Our target is Golgi-associated plant pathogenesis-related protein 1, from jawed vertebrates. The site we are looking at combines a beta strand with nearby loops and helices, and our binder is a helical miniprotein of 72 residues.

Here is the target: MGKSASKQFAEEVLRCHNDYRKKHQAPPLKLSSKLRTEATRYAESLASTRILKHSVESSRGSCGENLAWASYDQSGKDVADRWYDEVKHYNFDRPGFSSSTGHFTAMVWKSSKKLGVGKATASDGSSFVVASERTALARDTLA

And here is the starting binder: NYREELDKKYETYTLKFRALIAKYAKDPRKAADLFNSLSSSYLMSENEEEMRKNLKEFIEIYKKVKKELLSQ

Predicted complex (target, then binder):
């Protein structure tokens, strides 16, 4: 029951990632159970503090990390579409990271191969979502 | 340490903004979109100048939203 809903959420986020990645000629991601466990633990930590901040691993540049909060339970499509919507601000003539398109670039980063997704609900009904896009070292740019 | 100073202020306003949204927002999806955009811009800032700029915008928008929601 909880496991099935959690797996369905991760699969929905994955499908959305891969649909968007196809538009940018990025290879599809595959779910990693290890990354899902880690993302879920981190989401639970965020729910306990109620502060969005990036993990140590993301801060080191070891992986892409997309975070989301809402006062309600979020669907996988809702969070993926929110993250991708930053494409409106992306300058394809000058590819690379910027703070206004960080979610978008993490989603479509060509060298990423694995995805882990976790969601946690805080006591007030709000939800925190963590998606980790695992890559080699982040030296690749978008097409 | 400017990072500690700015992070502390970000954390304070994050809690305020989310409490405001949870209690008063009539369109929780729109409110979540706005909060996540502002939060991400700060968290993904690459240097002190960007951090200060993005935190200033975060706080300014929080105050604007608070005024709007409390006037309803």
């Amino acid at each position: 029951m909880g496991k099935s809903a959690s797996k369905q959420f991760a699969e929905e986020v994955l499908r959305c990632h891969n649909d968007y990645r196809k538009k940018h000629q990025a290879p599809p991601l595959k779910l990693s159970s290890k990354l899902r466990t880690e993302a879920t633990r981190y989401a639970e930590s965020l729910a306990s503090t109620r502060i969005l901040k990036h993990s140590v691993e993301s801060s080191r540049g070891s992986c892409g990390e997309n975070l989301a909060w809402a006062s309600y339970d979020q669907s996988g499509k809702d969070v993926a579409d929110r993250w991708y919507d930053e494409v409106k601000h992306y300058n394809f003539d000058r590819p690379g990271f910027s703070s206004s398109t960080g979610h978008f670039t993490a989603m479509v980063w060509k060298s990423s191969k694995k995805l882990g997704v976790g969601k946690a609900t805080a006591s007030d009904g709000s939800s925190f979502v963590v998606a980790s896009e695992r890559t080699a070292l982040a030296r690749d740019t978008l097409a | 340490n400017y990072r500690e100073e700015l992070d502390k202020k970000y954390e304070t306003y994050t809690l305020k903004f989310r409490a405001l949204i949870a209690k008063y927002a009539k369109d929780p999806r729109k409110a979540a979109d706005l909060f996540n955009s502002l939060s991400s811009s700060y968290l993904m800032s690459e240097n002190e100048e960007e951090m200060r700029k993005n935190l200033k915008e975060f706080i300014e928008i929080y105050k604007k939203v608070k005024k709007e929601l409390l006037s309803q």

The binder's first helix lies along the target loop around Ile51. Its second crosses the target strand carrying Trp69 and reaches Phe97 and His103. All the structures and outcomes you will see are computed, and none has been tested by experiment. We compare each mutant with the baseline, meaning the best design so far.

## Mutant 1: N36D

We begin with N36D, in the second helix, where Asn36 hydrogen-bonds to the backbone of target Trp69 and rests against Arg82. This replacement is predicted to make binding far worse. No reliable pose emerges, so we have no new contacts to interpret.

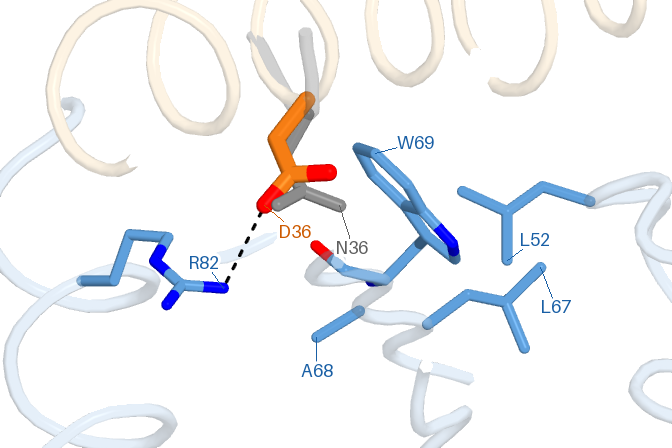
N36D, with the old side chain gray, the new one orange, and target residues including Trp69 and Arg82 blue. In every panel, a dashed line is a polar contact in that particular model; the text counts only contacts that most of the models share.

## Mutant 2: S40Y

One turn along, S40Y replaces a serine that hydrogen-bonds to target His103. Predicted affinity goes down. The tyrosine touches target His54, Gly102 and His103 and bonds to the Gly102 backbone, but binder Met44 loses its contact with Gly102. The ring may be crowding this patch.

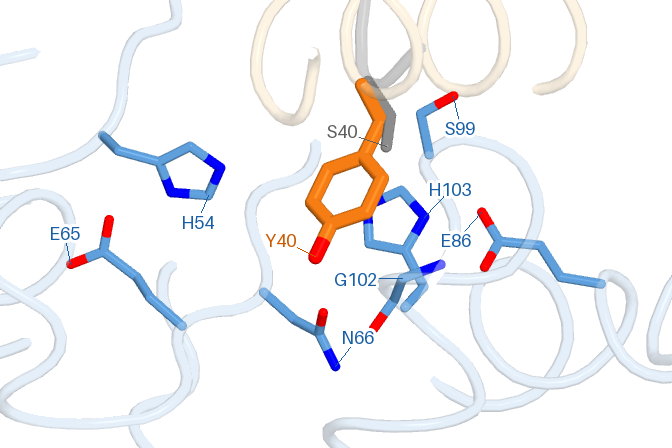
S40Y beside target His54, Gly102 and His103.

## Mutant 3: S41K

Next door, Ser41 only grazes target Ser99. With S41K in place, the binder is predicted to outbind the baseline, so we carry it forward. The lysine brushes target Ser99 and Ser100, too lightly to explain the gain.

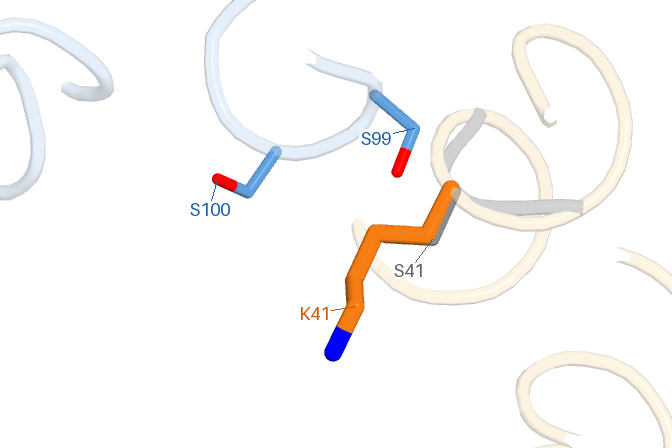
S41K with target Ser99 and Ser100.

## Mutant 4: Y10N

In the first helix, Tyr10 hydrogen-bonds to the backbone of target Leu52. Following Y10N, modelled affinity decreases. Asparagine makes no lasting contact with the target, probably because it is too short to reach that loop.

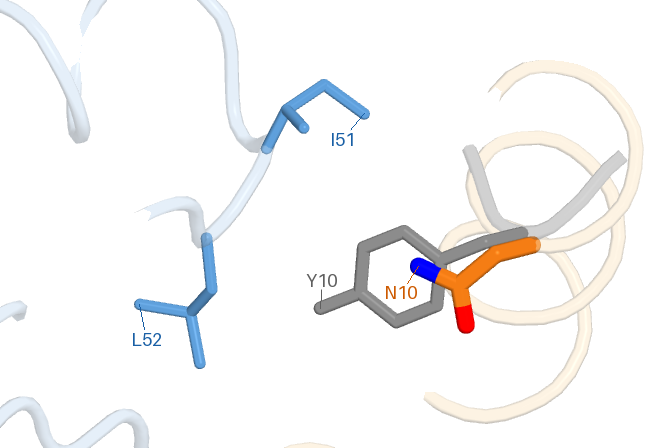
Y10N near target Ile51 and Leu52.

## Mutant 5: N36D

We return to N36D, now with Lys41 present, again replacing the amide that meets target Trp69 and Arg82. This mutant is expected to be far less able to bind. Yet aspartate keeps a hydrogen bond to the Trp69 backbone and forms a salt bridge with Arg82. Perhaps stripping water from its charge costs more than those bonds repay. Farther off, binder Met44 and Glu46 lose touch with target His103 and Phe97, respectively.

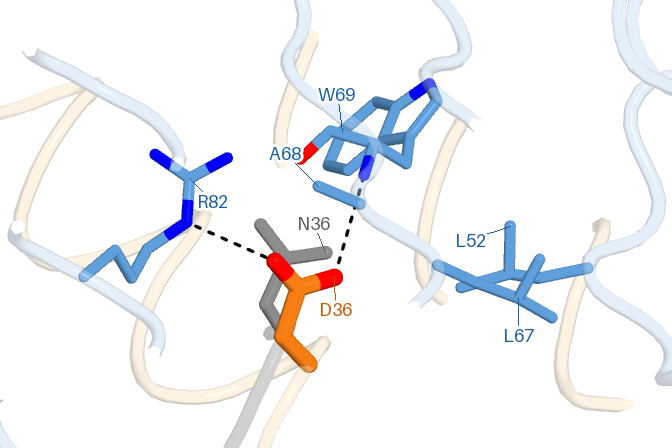
N36D among target Ala68, Trp69 and Arg82.

## Mutant 6: N36M

N36M exchanges the same asparagine, with its bond to target Trp69, for a nonpolar side chain. In the prediction, the binder holds the target less well. Methionine lies against target Leu52, Ala68, Trp69 and Arg82 but lacks the hydrogen bond. Taken with aspartate, this suggests a position suited to a polar but uncharged group.

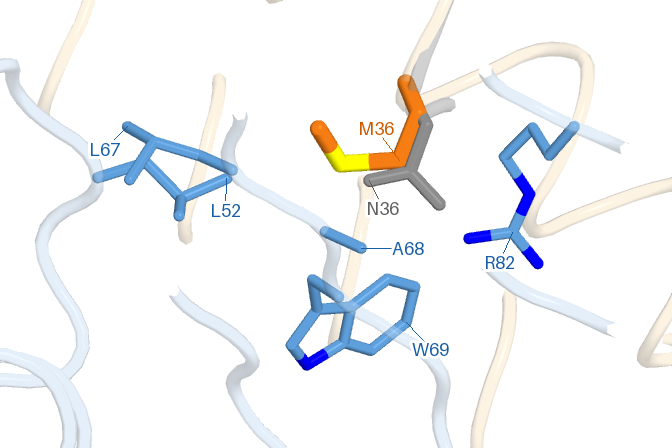
N36M among target Leu52, Ala68, Trp69 and Arg82.

## Mutant 7: R18V

Back in the first helix, R18V replaces an arginine that touches target Arg50, Trp69 and Phe128 and hydrogen-bonds to the Arg50 backbone. Predicted affinity goes up sharply, and this becomes our baseline. Valine keeps only the Trp69 contact, while binder Thr14 now meets target Ile51. Why would fewer contacts here help? Plausibly, holding a flexible, positive side chain beside the target's own arginine is costly.

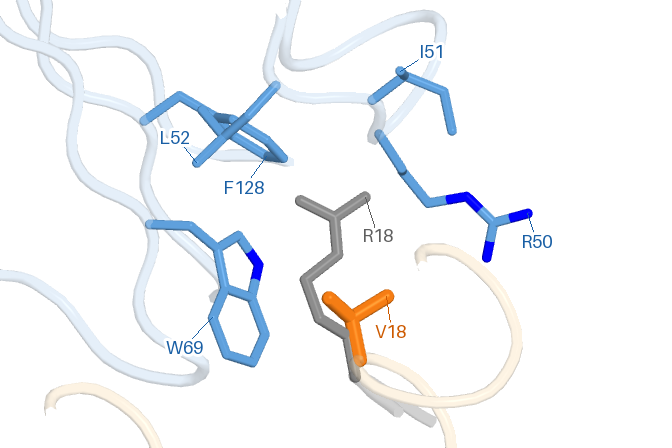
R18V with target Arg50, Trp69 and Phe128.

## Mutant 8: R29K

Early in the second helix, Arg29 forms a salt bridge with target Asp78. With R29K, the modelled binder appears to match the baseline, so arginine stays. Lysine only skims target Tyr72 and Asp78, which suggests that a firm bridge is dispensable, at least while the positive charge remains.

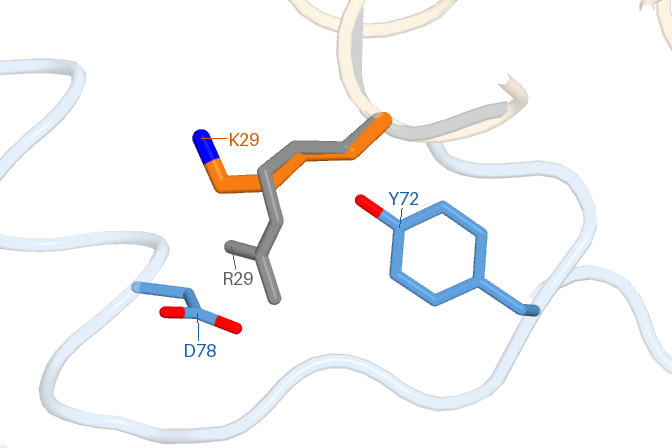
R29K near target Tyr72 and Asp78.

## Mutant 9: V18F

V18F puts an aromatic ring where valine leans on target Trp69. Computed affinity is maintained, and we keep valine. Phenylalanine also reaches target Arg50 and Phe128, while binder Met44 loses target His103. The added surface seems to bring no net benefit.

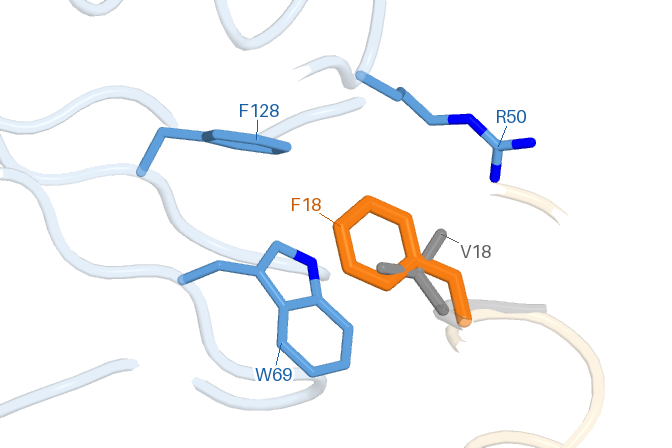
V18F beside target Arg50, Trp69 and Phe128.

## Mutant 10: A32W

In the second helix, Ala32 sits against target Ala70. The A32W mutant is expected to be far less able to bind. It cannot be placed on the target with confidence, so we can only infer that tryptophan overfills a space suited to a methyl group.

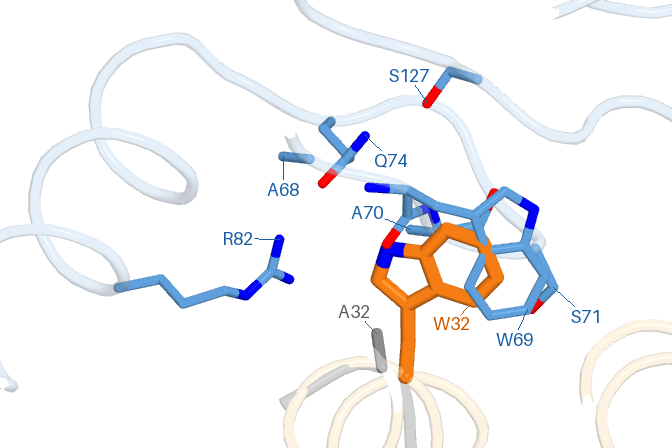
A32W laid onto the baseline's pose, near target Trp69, Ala70 and Ser71.

## Mutant 11: L15W

L15W enlarges a first-helix leucine that touches target Arg50 and Ile51. The replacement makes predicted binding worse. Tryptophan retains only Ile51, perhaps because its rigid rings follow the loop less closely than leucine does.

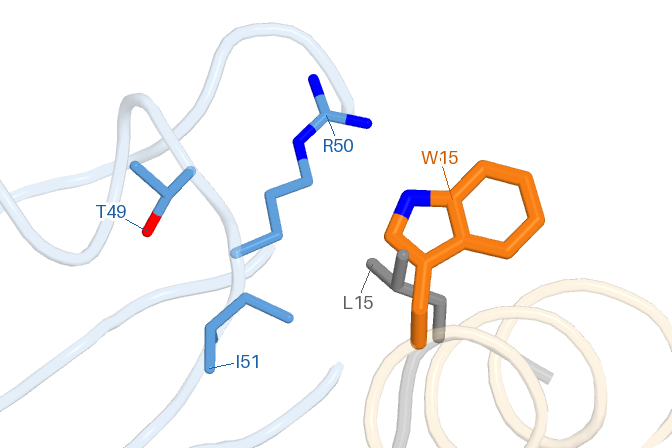
L15W along target Thr49, Arg50 and Ile51.

## Mutant 12: S40G

S40G removes the side chain that hydrogen-bonds to target His103. Predicted affinity goes up, and we adopt the glycine. It makes only glancing contact with target Ser99 and His103. Glycine usually destabilizes a helix, but this result and the tyrosine together suggest that room matters more here than a hydrogen bond.

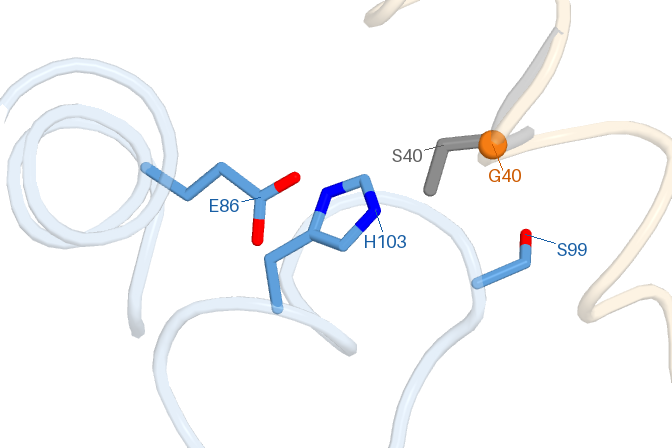
S40G with target Glu86, Ser99 and His103.

## Mutant 13: V18Y

We revisit the valine resting on target Trp69. With V18Y in place, predicted binding is level with the baseline, which we retain. Tyrosine touches target Arg50 and Trp69 and restores the bond to the Arg50 backbone, so that bond appears to be worth little.

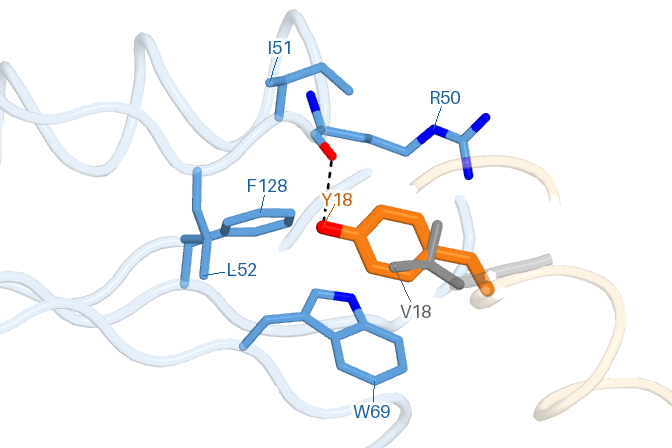
V18Y near target Arg50, Trp69 and Phe128.

## Mutant 14: N54Y

In the binder's third helix, Asn54 just brushes target Ser99. After N54Y, computed affinity holds steady, and asparagine stays. Tyrosine makes the same faint contact, as we might expect at the edge of an interface.

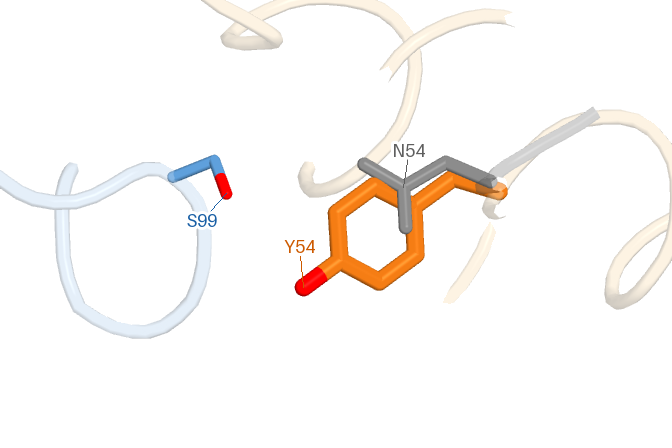
N54Y beside target Ser99.

## Mutant 15: V18A

V18A trims the valine on target Trp69 to a single methyl group. This mutant is expected to bind about as well, leaving the baseline unchanged. Alanine still reaches Trp69, so a small nonpolar contact seems sufficient.

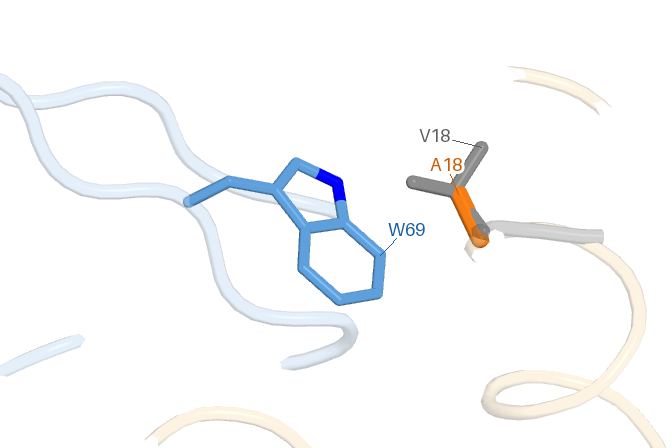
V18A with target Trp69.

## Mutant 16: E46D

In the loop after the second helix, Glu46 lies against target Phe97. E46D makes no real difference to predicted binding, and we keep glutamate. The shorter acid preserves both charge and contact, which probably explains the tie.

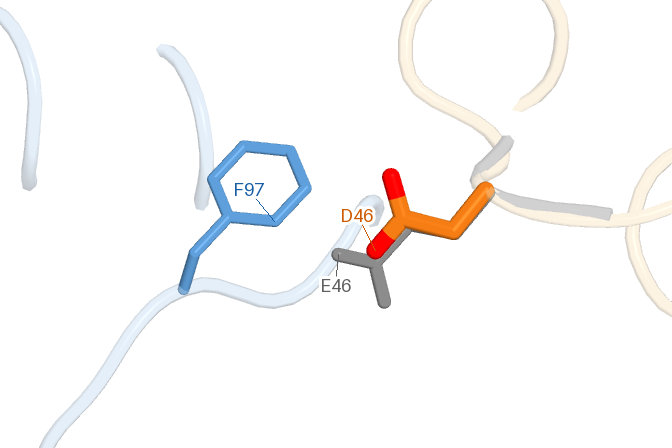
E46D next to target Phe97.

## Mutant 17: V18L

V18L lengthens the branched side chain touching target Trp69. Predicted affinity stays about the same, so valine remains. Leucine adds a contact with target Arg50. With five uncharged residues of varied size performing alike, the gain at this position likely comes from removing arginine.

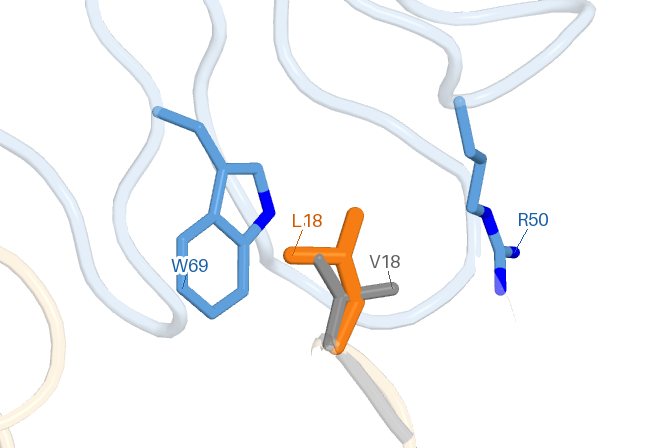
V18L with target Arg50 and Trp69.

## Mutant 18: N54Q

N54Q extends the third-helix amide that grazes target Ser99. With it, the binder is predicted to match the baseline, and we leave it aside. Glutamine touches Ser99 just as lightly, again suggesting a peripheral position.

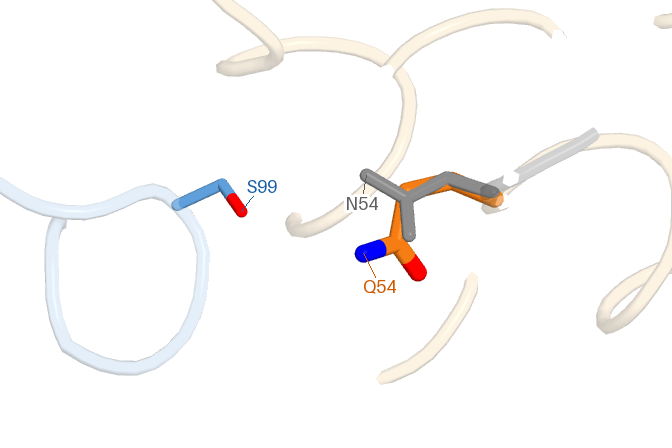
N54Q near target Ser99.

## What this target wants

Our best design overall is R18V+S40G+S41K, which has a confidently modelled interface and is predicted to bind far better than the start.

Here is its sequence: NYREELDKKYETYTLKFVALIAKYAKDPRKAADLFNSLSGKYLMSENEEEMRKNLKEFIEIYKKVKKELLSQ

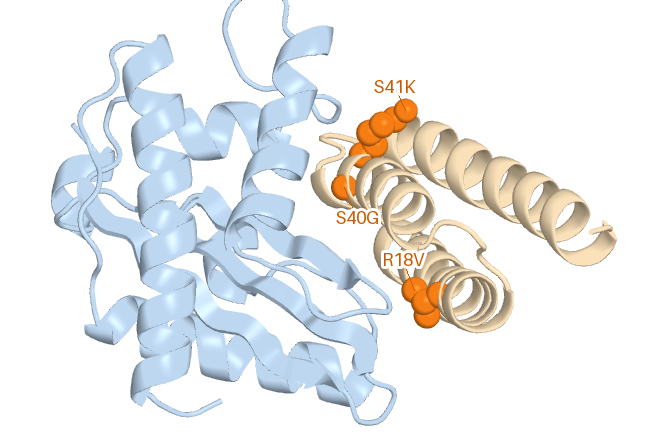
The whole complex, with the target pale blue, the binder pale orange and the R18V+S40G+S41K replacements as orange spheres.

So what do the predictions favor? On the first helix, they favor Tyr10 reaching the backbone of target Leu52, and leucine over tryptophan at 15, against target Ile51. Position 18 accepts uncharged side chains from alanine to tyrosine, but arginine is best avoided there.

On the second helix, they favor small residues, alanine at 32 and glycine at 40, and the neutral amide of Asn36 bonded to the backbone of target Trp69. Lysine is preferred to serine at 41, where it rests on target Ser100 in the final model. Binder Ile21 and Phe35 also cover Trp69, and Met44 meets target Phe97 and His103, though no mutant tests those three positions. Binder positions 29, 46 and 54 tolerate the replacements tried.

Above all, the predictions argue against aspartate at 36 and bulky rings at 32 or 40. On this surface, fit and the placement of charge appear to matter more than added contacts.